User: How does this antibody Fv sit on its target, a helix-turn-helix domain-containing protein from Atopobiaceae?

Target: MVRLQLELLRRGISQRELAERAHVNETSLSRIIHGREPAYPKRGERIARALGWTGDPAELFEEVDA

Starting design: VH: QVQLVQSGAEVKKPGSSVKVSCKASGYTSDDHLLHWVRQAPGQGLEWIGWIIIGYGITEYNEKFKGKATITADESTNTAYMELSSLRSEDTAVYYCARTDTDDDKAYWGQGTLVTVSS VL: DIQMTQSPSTLSASVGDRVTITCRSSQSLINSLGFNMLEWYQQKPGKAPKLLIYKAYNLQSGVPARFSGSGSGTEFTLTISSLQPDDFATYYCFQSLQSPRTFGQGTKVEVK

In silico complex, binder last:
Amino acid sequence: MVRLQLELLRRGISQRELAERAHVNETSLSRIIHGREPAYPKRGERIARALGWTGDPAELFEEVDA
Amino acid sequence: QVQLVQSGAEVKKPGSSVKVSCKASGYTSDDHLLHWVRQAPGQGLEWIGWIIIGYGITEYNEKFKGKATITADESTNTAYMELSSLRSEDTAVYYCARTDTDDDKAYWGQGTLVTVSS
Amino acid sequence: DIQMTQSPSTLSASVGDRVTITCRSSQSLINSLGFNMLEWYQQKPGKAPKLLIYKAYNLQSGVPARFSGSGSGTEFTLTISSLQPDDFATYYCFQSLQSPRTFGQGTKVEVK
Repeated sequence: MVRLQLELLRRGISQRELAERAHVNETSLSRIIHGREPAYPKRGERIARALGWTGDPAELFEEVDA
Repeated sequence: QVQLVQSGAEVKKPGSSVKVSCKASGYTSDDHLLHWVRQAPGQGLEWIGWIIIGYGITEYNEKFKGKATITADESTNTAYMELSSLRSEDTAVYYCARTDTDDDKAYWGQGTLVTVSS
Repeated sequence: DIQMTQSPSTLSASVGDRVTITCRSSQSLINSLGFNMLEWYQQKPGKAPKLLIYKAYNLQSGVPARFSGSGSGTEFTLTISSLQPDDFATYYCFQSLQSPRTFGQGTKVEVK
């Protein structure tokens, strides 16, 4: 899973809630989370900002080791 | 419609271990936290930790590190919690629970009583 | 750790009474999207907890309308507008903002 998916679960935030705050299409966000669509630099930054992520936005789209 | 069914009650001696199971039935996804919660007799609820079954990613309440080990078998959609070095104060009902952020529903197992006595 | 403190610990009430239970957290439960990550659970003896209220004031499907939640930040209230026989139980607040997830100590609502 990508780190964004883990953070949404940890924080109790739905994909719909994040998509609305980040101004990203909900379907596109789902595809990004499941690795079917890239998170492009500007969109990735909006997602990170909406989440309140303080690290490098690119970290959110890297897979988390088990 | 998710149902969580837990293994049956256990009576254990101090110093032994126990492994409680929690099987999810119905539609499930790897995108959910499965929690373990305990309740000692006559007491409140206490969070132990969670697992993401498909990924094996866990997080523990520091109080239970070294006491509880949470694992899962994705093929049977079953989570497990093992309690080691049992003491009488480990006597409690242990619940598994799952919350779905998409529909804001909560699912709880029926609870498993673990009794530790000499 | 976020400490959750309920008051009262025990409450004696009669059918028809308005019941108010408070929950205080040691720090704000508002997440980065502005939601209060506070839940209310009902538990009867020998049974698993049942979710009543999520995100401080949203009524779970199938829960009677006499239950309501209010508050924000660090102070929250569960209200039962007219207590029914089915409502004698123990109530817990719960924060889902961060680890460790924590419950209040519980409020037992019992027959006067």

Reply: Structures and substitution effects alike are computed predictions, not measurements. HC and LC mark the binder's heavy and light chains, each numbered sequentially; unmarked residues are the target's.

HC Ile52, HC Tyr55 and HC Ile57 gather around Met1. HC Asp31 hydrogen-bonds to Gln5, HC Leu33 rests on Leu9, and HC Trp50 and HC Glu59 meet Arg10. Both chains touch the loop at Gly12, while LC Leu33, LC Phe35 and LC Lys55 face Glu17 on the following helix.

User: Is binding diminished in the variant with HC p.Asp31Gly and HC p.Ile57Leu?

Reply: No, predicted binding is about the same. Glycine gives up the Gln5 hydrogen bond, while leucine reaches beyond Met1 to Leu6, Val64 and Ala66. Losses and gains may cancel, and neither substitution is kept.

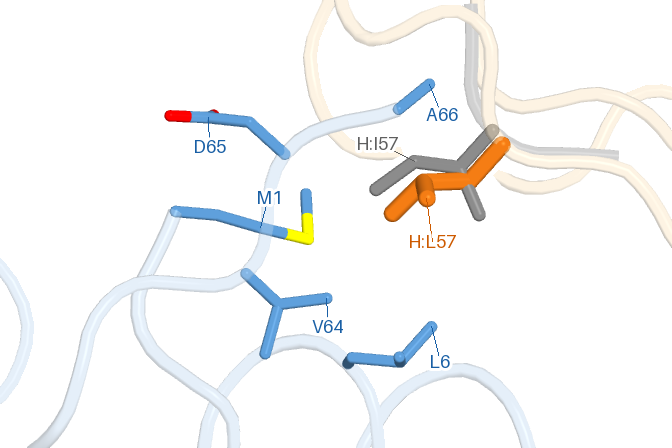
HC p.Ile57Leu near Met1, Leu6, Val64 and Ala66, with the old side chain gray, the new one orange and target residues blue. Dashes in these pictures mark polar contacts in a single prediction; the text follows the consensus of the predictions, so the two can differ.

User: Is LC p.Ser32Ala with LC p.Met37Lys something I'd regret ordering?

Reply: Probably; predicted binding gets far worse. Alanine touches Leu51 but lacks the hydroxyl that bonded to its backbone. Lysine bonds to the backbone of Gly12, where methionine packed, which may not repay the cost of confining a charge.

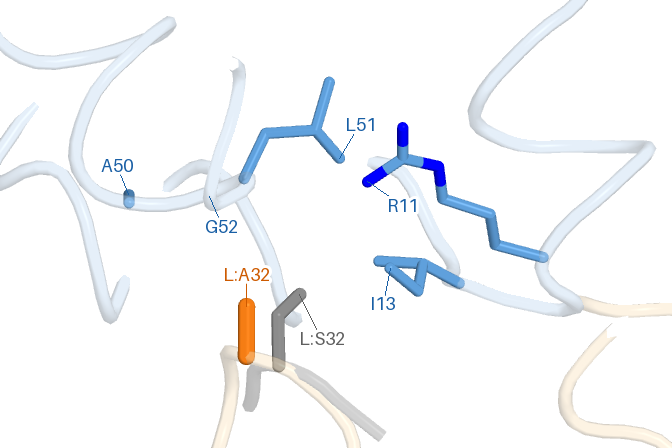
LC p.Ser32Ala near Ala50, Leu51 and Gly52.

User: Tell me whether HC p.Leu33Met, HC p.Ile52Val and LC p.Phe35Ile together affect binding.

Reply: They seem to: modelled binding weakens greatly. The new side chains still meet Leu9, Met1 and Glu17, so the contacts don't explain the drop.

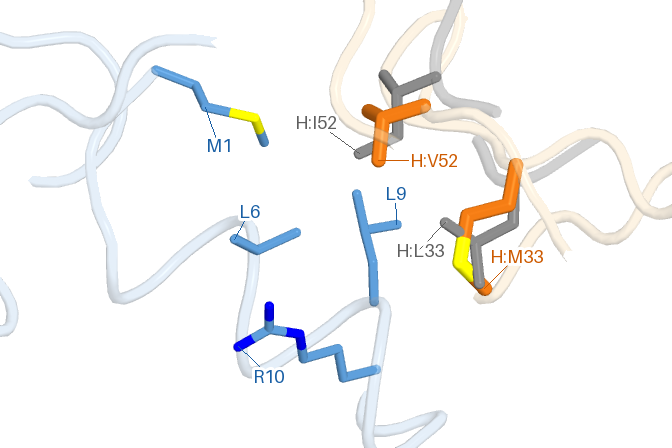
HC p.Ile52Val and HC p.Leu33Met near Met1, Leu6, Leu9 and Arg10.

User: True or false: HC p.Tyr55Ala, LC p.Lys55Asn and LC p.Arg101Ser would cost some binding.

Reply: True, much predicted binding is lost, and no reliable pose emerges. The old residues supplied packing on Met1, a salt bridge to Glu17 and a bond to the Arg10 backbone, respectively. Shorter replacements may fail to reach these partners.

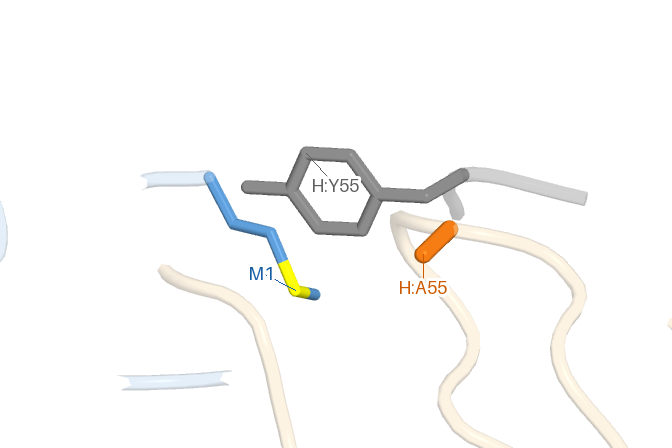
HC p.Tyr55Ala beside Met1.

User: Is binding diminished with HC p.Asp31Asn and HC p.Thr101Val?

Reply: No, it is predicted to be about equal. Asparagine keeps the Gln5 hydrogen bond, which apparently needs no charge. Valine extends contact from Gly12 to Leu9, Ile13 and Ser14, but HC Asp104 now lies near the similarly negative Glu17. The starting design remains the best design so far.

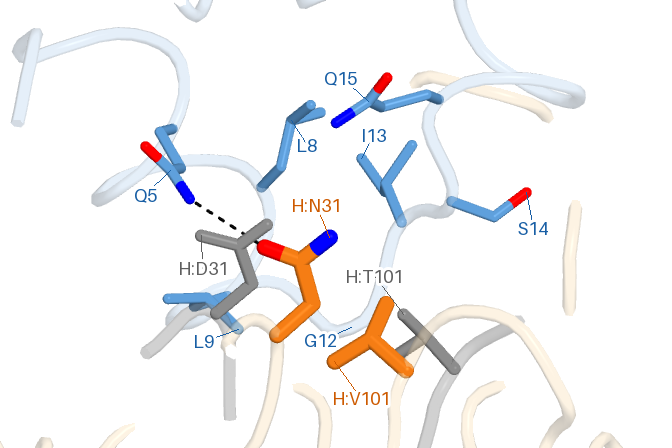
HC p.Thr101Val and HC p.Asp31Asn near Gln5, Leu9, Gly12, Ile13 and Ser14.

User: Would I regret ordering HC p.Asp31Asn with LC p.Ser96Arg and LC p.Arg101Phe?

Reply: No, predicted binding improves, making this the best design so far. Asparagine again holds Gln5. The new arginine skims Leu9 through Gly12, where serine grazed only Arg10 and Arg11, and phenylalanine gives up the Arg10 backbone bond. Moving the positive charge may suit this helix end, though such faint contacts explain little.

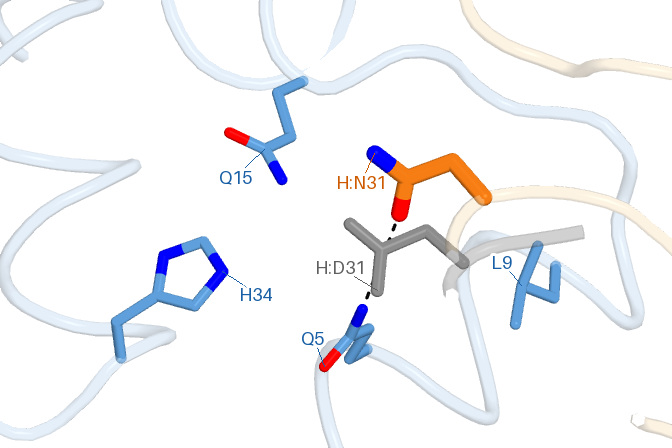
HC p.Asp31Asn near Gln5, Leu9, Gln15 and His34.

User: Tell me whether adding HC p.Thr99Asp and LC p.Phe35Leu affects binding.

Reply: It seems to: computed binding improves, and both join the best design so far. Leucine lies against Glu17 as phenylalanine did, and HC position 99 has no stable contact before or after. Elsewhere, HC Asp30 bonds to Gln5 and HC Asp102 to the Gln15 backbone, while HC Glu59 loses its Arg10 salt bridge. The benefit may come indirectly, from loops settling differently.

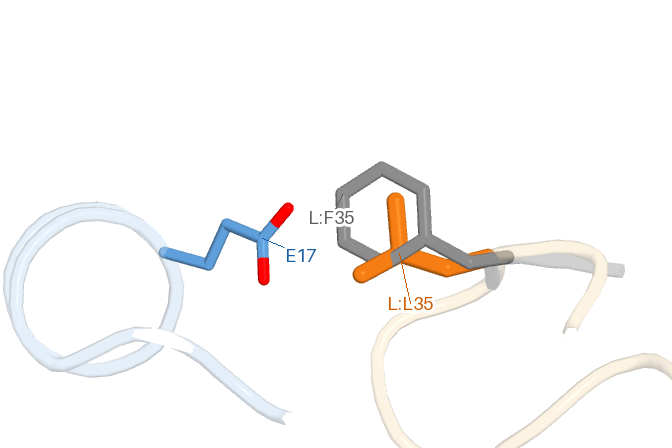
LC p.Phe35Leu beside Glu17.

User: True or false: LC p.Gly34Glu, LC p.Leu35Lys and LC p.Arg96Glu would cost some binding.

Reply: True, the predicted loss is large. In the best design so far, LC Arg96 bonds to the backbone of Leu9, Arg10 and Arg11; glutamate cannot donate those hydrogen bonds. Lysine also loosens the packing on Glu17. New salt bridges, including LC Glu34 to Arg21, apparently don't compensate.

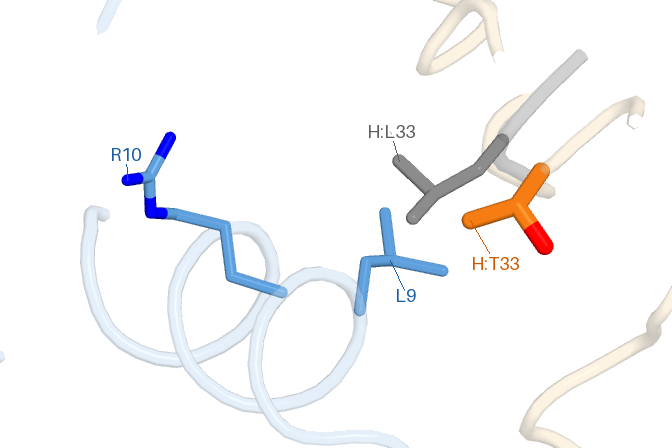
HC p.Leu33Thr near Leu9 and Arg10.

User: Taking the step that comes just before that one, is binding diminished with HC p.Leu33Thr and LC p.Met37Asn?

Reply: Yes, predicted binding is greatly diminished, and the pose is uncertain. Leucine rested on Leu9 and methionine on Gly12; smaller, polar side chains probably fill these spaces poorly.

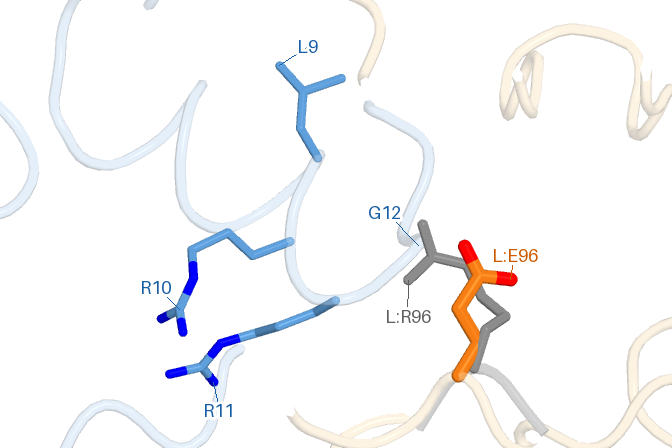
LC p.Arg96Glu near Leu9, Arg10, Arg11 and Gly12.

User: Would I regret ordering HC p.Glu59Gln, LC p.Leu35Asn and LC p.Lys55Asn?

Reply: Probably; expected binding gets far worse, with no dependable placement. HC Glu59 only brushed Arg10, whereas LC Leu35 lay against Glu17 and LC Lys55 paired with its charge and bonded to the Gly12 backbone. Disrupting that patch is a plausible cause.

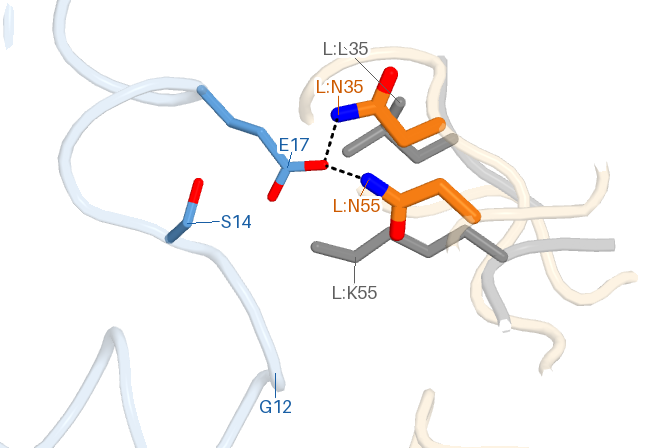
LC p.Lys55Asn and LC p.Leu35Asn near Gly12, Ser14 and Glu17.

User: Tell me whether HC p.Tyr55Met, HC p.Asp102His and LC p.Phe101Gln affect binding.

Reply: They seem to: predicted binding weakens sharply. Methionine touches Met1 and Ala66 but loses tyrosine's bond to the Met1 backbone. Histidine lets go of Gln15, and glutamine loses a faint Arg10 contact. Bonds to Gln5 and Leu9 also disappear, suggesting wider loosening.

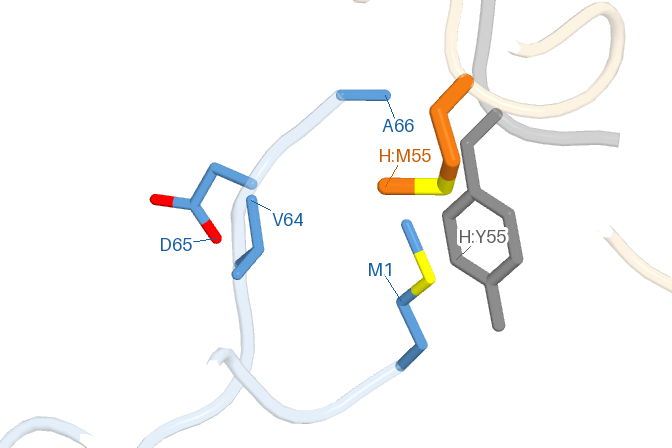
HC p.Tyr55Met near Met1, Val64, Asp65 and Ala66.

User: True or false: HC p.Tyr55Trp, LC p.Leu35Ile and LC p.Phe101Leu would cost some binding.

Reply: True, modelled binding falls steeply. Tryptophan covers Met1 without the backbone bond, isoleucine still meets Glu17, and leucine no longer grazes Arg10. HC Asp30 also releases Gln5. Both steps with LC Ile35 fare badly, so its branching may fit poorly, though neither isolates it.

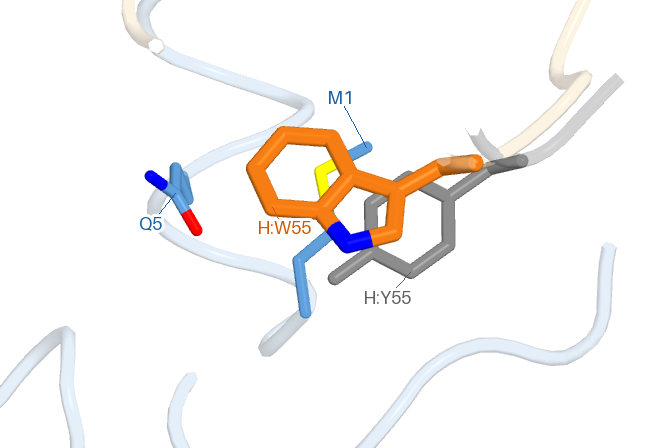
HC p.Tyr55Trp near Met1 and Gln5.

User: Is binding diminished with HC p.Ile52Arg and LC p.Ser32Thr?

Reply: Yes, severely in the prediction, and no trustworthy pose remains. Arginine brings bulk and charge where isoleucine met the nonpolar Met1. Threonine keeps a hydroxyl, but its extra methyl may crowd the spot where serine bonded to the Ala50 and Leu51 backbone.

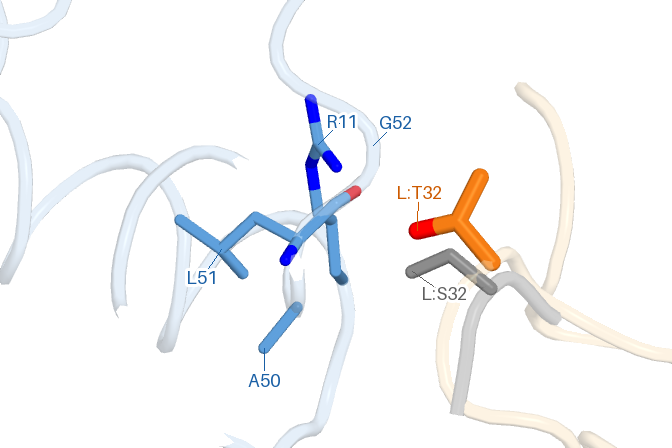
LC p.Ser32Thr, laid onto the earlier design's pose, near Arg11, Ala50 and Leu51.

User: Would I regret ordering HC p.Trp50Thr, HC p.Thr101Ser and LC p.Leu33Trp?

Reply: Probably; computed binding is far worse, and the arrangement is unresolved. The HC substitutions shrink side chains that covered Arg10, Gly12 and Ile13. Tryptophan may overfill leucine's place among Ile13, Glu17 and Arg21.

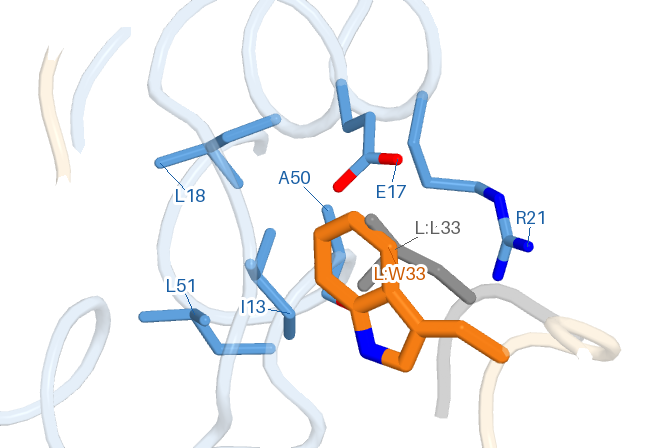
LC p.Leu33Trp near Ile13, Glu17, Leu18 and Arg21.

User: Tell me whether HC p.Asn31Gly, HC p.Tyr55Phe and LC p.Arg96Lys affect binding.

Reply: They seem to: predicted binding weakens. Glycine loses the Gln5 bond, and phenylalanine touches Met1 without bonding to it. Lysine stays positive yet merely grazes Arg11, suggesting that arginine's broad hydrogen-bonding group matters beyond its charge.

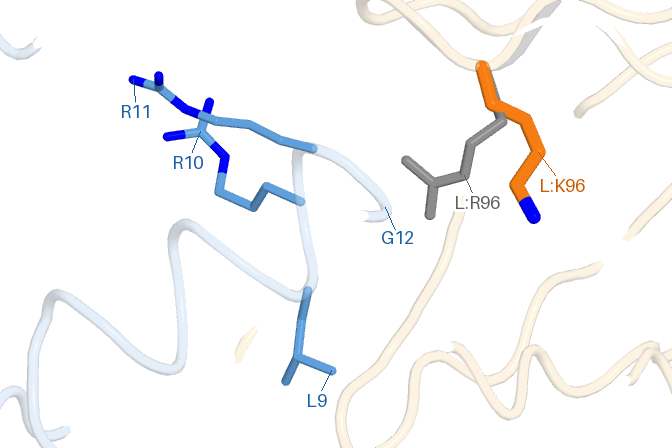
LC p.Arg96Lys near Leu9, Arg10, Arg11 and Gly12.

User: Which design comes out best, and what does this target want?

Reply: The overall best is: VH: QVQLVQSGAEVKKPGSSVKVSCKASGYTSDNHLLHWVRQAPGQGLEWIGWIIIGYGITEYNEKFKGKATITADESTNTAYMELSSLRSEDTAVYYCARDDTDDDKAYWGQGTLVTVSS VL: DIQMTQSPSTLSASVGDRVTITCRSSQSLINSLGLNMLEWYQQKPGKAPKLLIYKAYNLQSGVPARFSGSGSGTEFTLTISSLQPDDFATYYCFQRLQSPFTFGQGTKVEVK

It carries HC p.Asp31Asn, HC p.Thr99Asp, LC p.Phe35Leu, LC p.Ser96Arg and LC p.Arg101Phe. Its predicted binding is far better than the starting design's, with a confidently modelled interface.

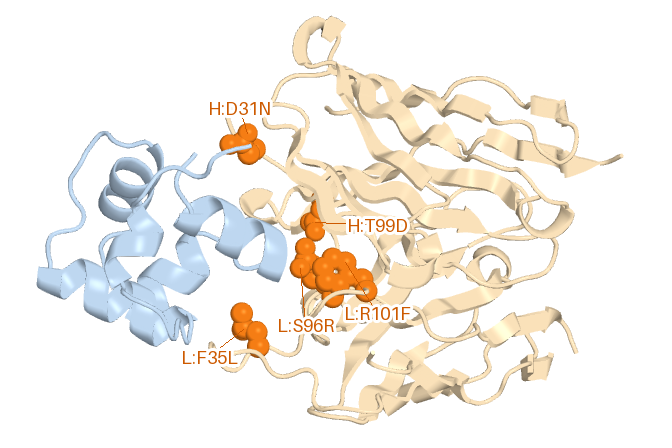
The whole final complex, with the target pale blue, the binder pale orange and changed side chains as orange spheres.

Every step combines substitutions, so individual preferences are inferred. The predictions favor hydrogen bonds to the target's backbone: LC Arg96 at Leu9 through Arg11, HC Tyr55 at Met1, HC Asp102 at Gln15, and a small LC Ser32 at Ala50 and Leu51. They also favor polar partners for Gln5, here HC Asp30 and HC Asn31, and a positive LC Lys55 beside Glu17.

Around these, they favor well-fitted hydrophobic side chains: HC Leu33, HC Trp50 and HC Ile52 against Leu9, Arg10 and Met1, and LC Leu33, LC Leu35 and LC Met37 along the Gly12 loop and following helix. They disfavor making this packing polar, reversing the charge at LC position 96, or giving up backbone bonds, even through conservative-looking substitutions.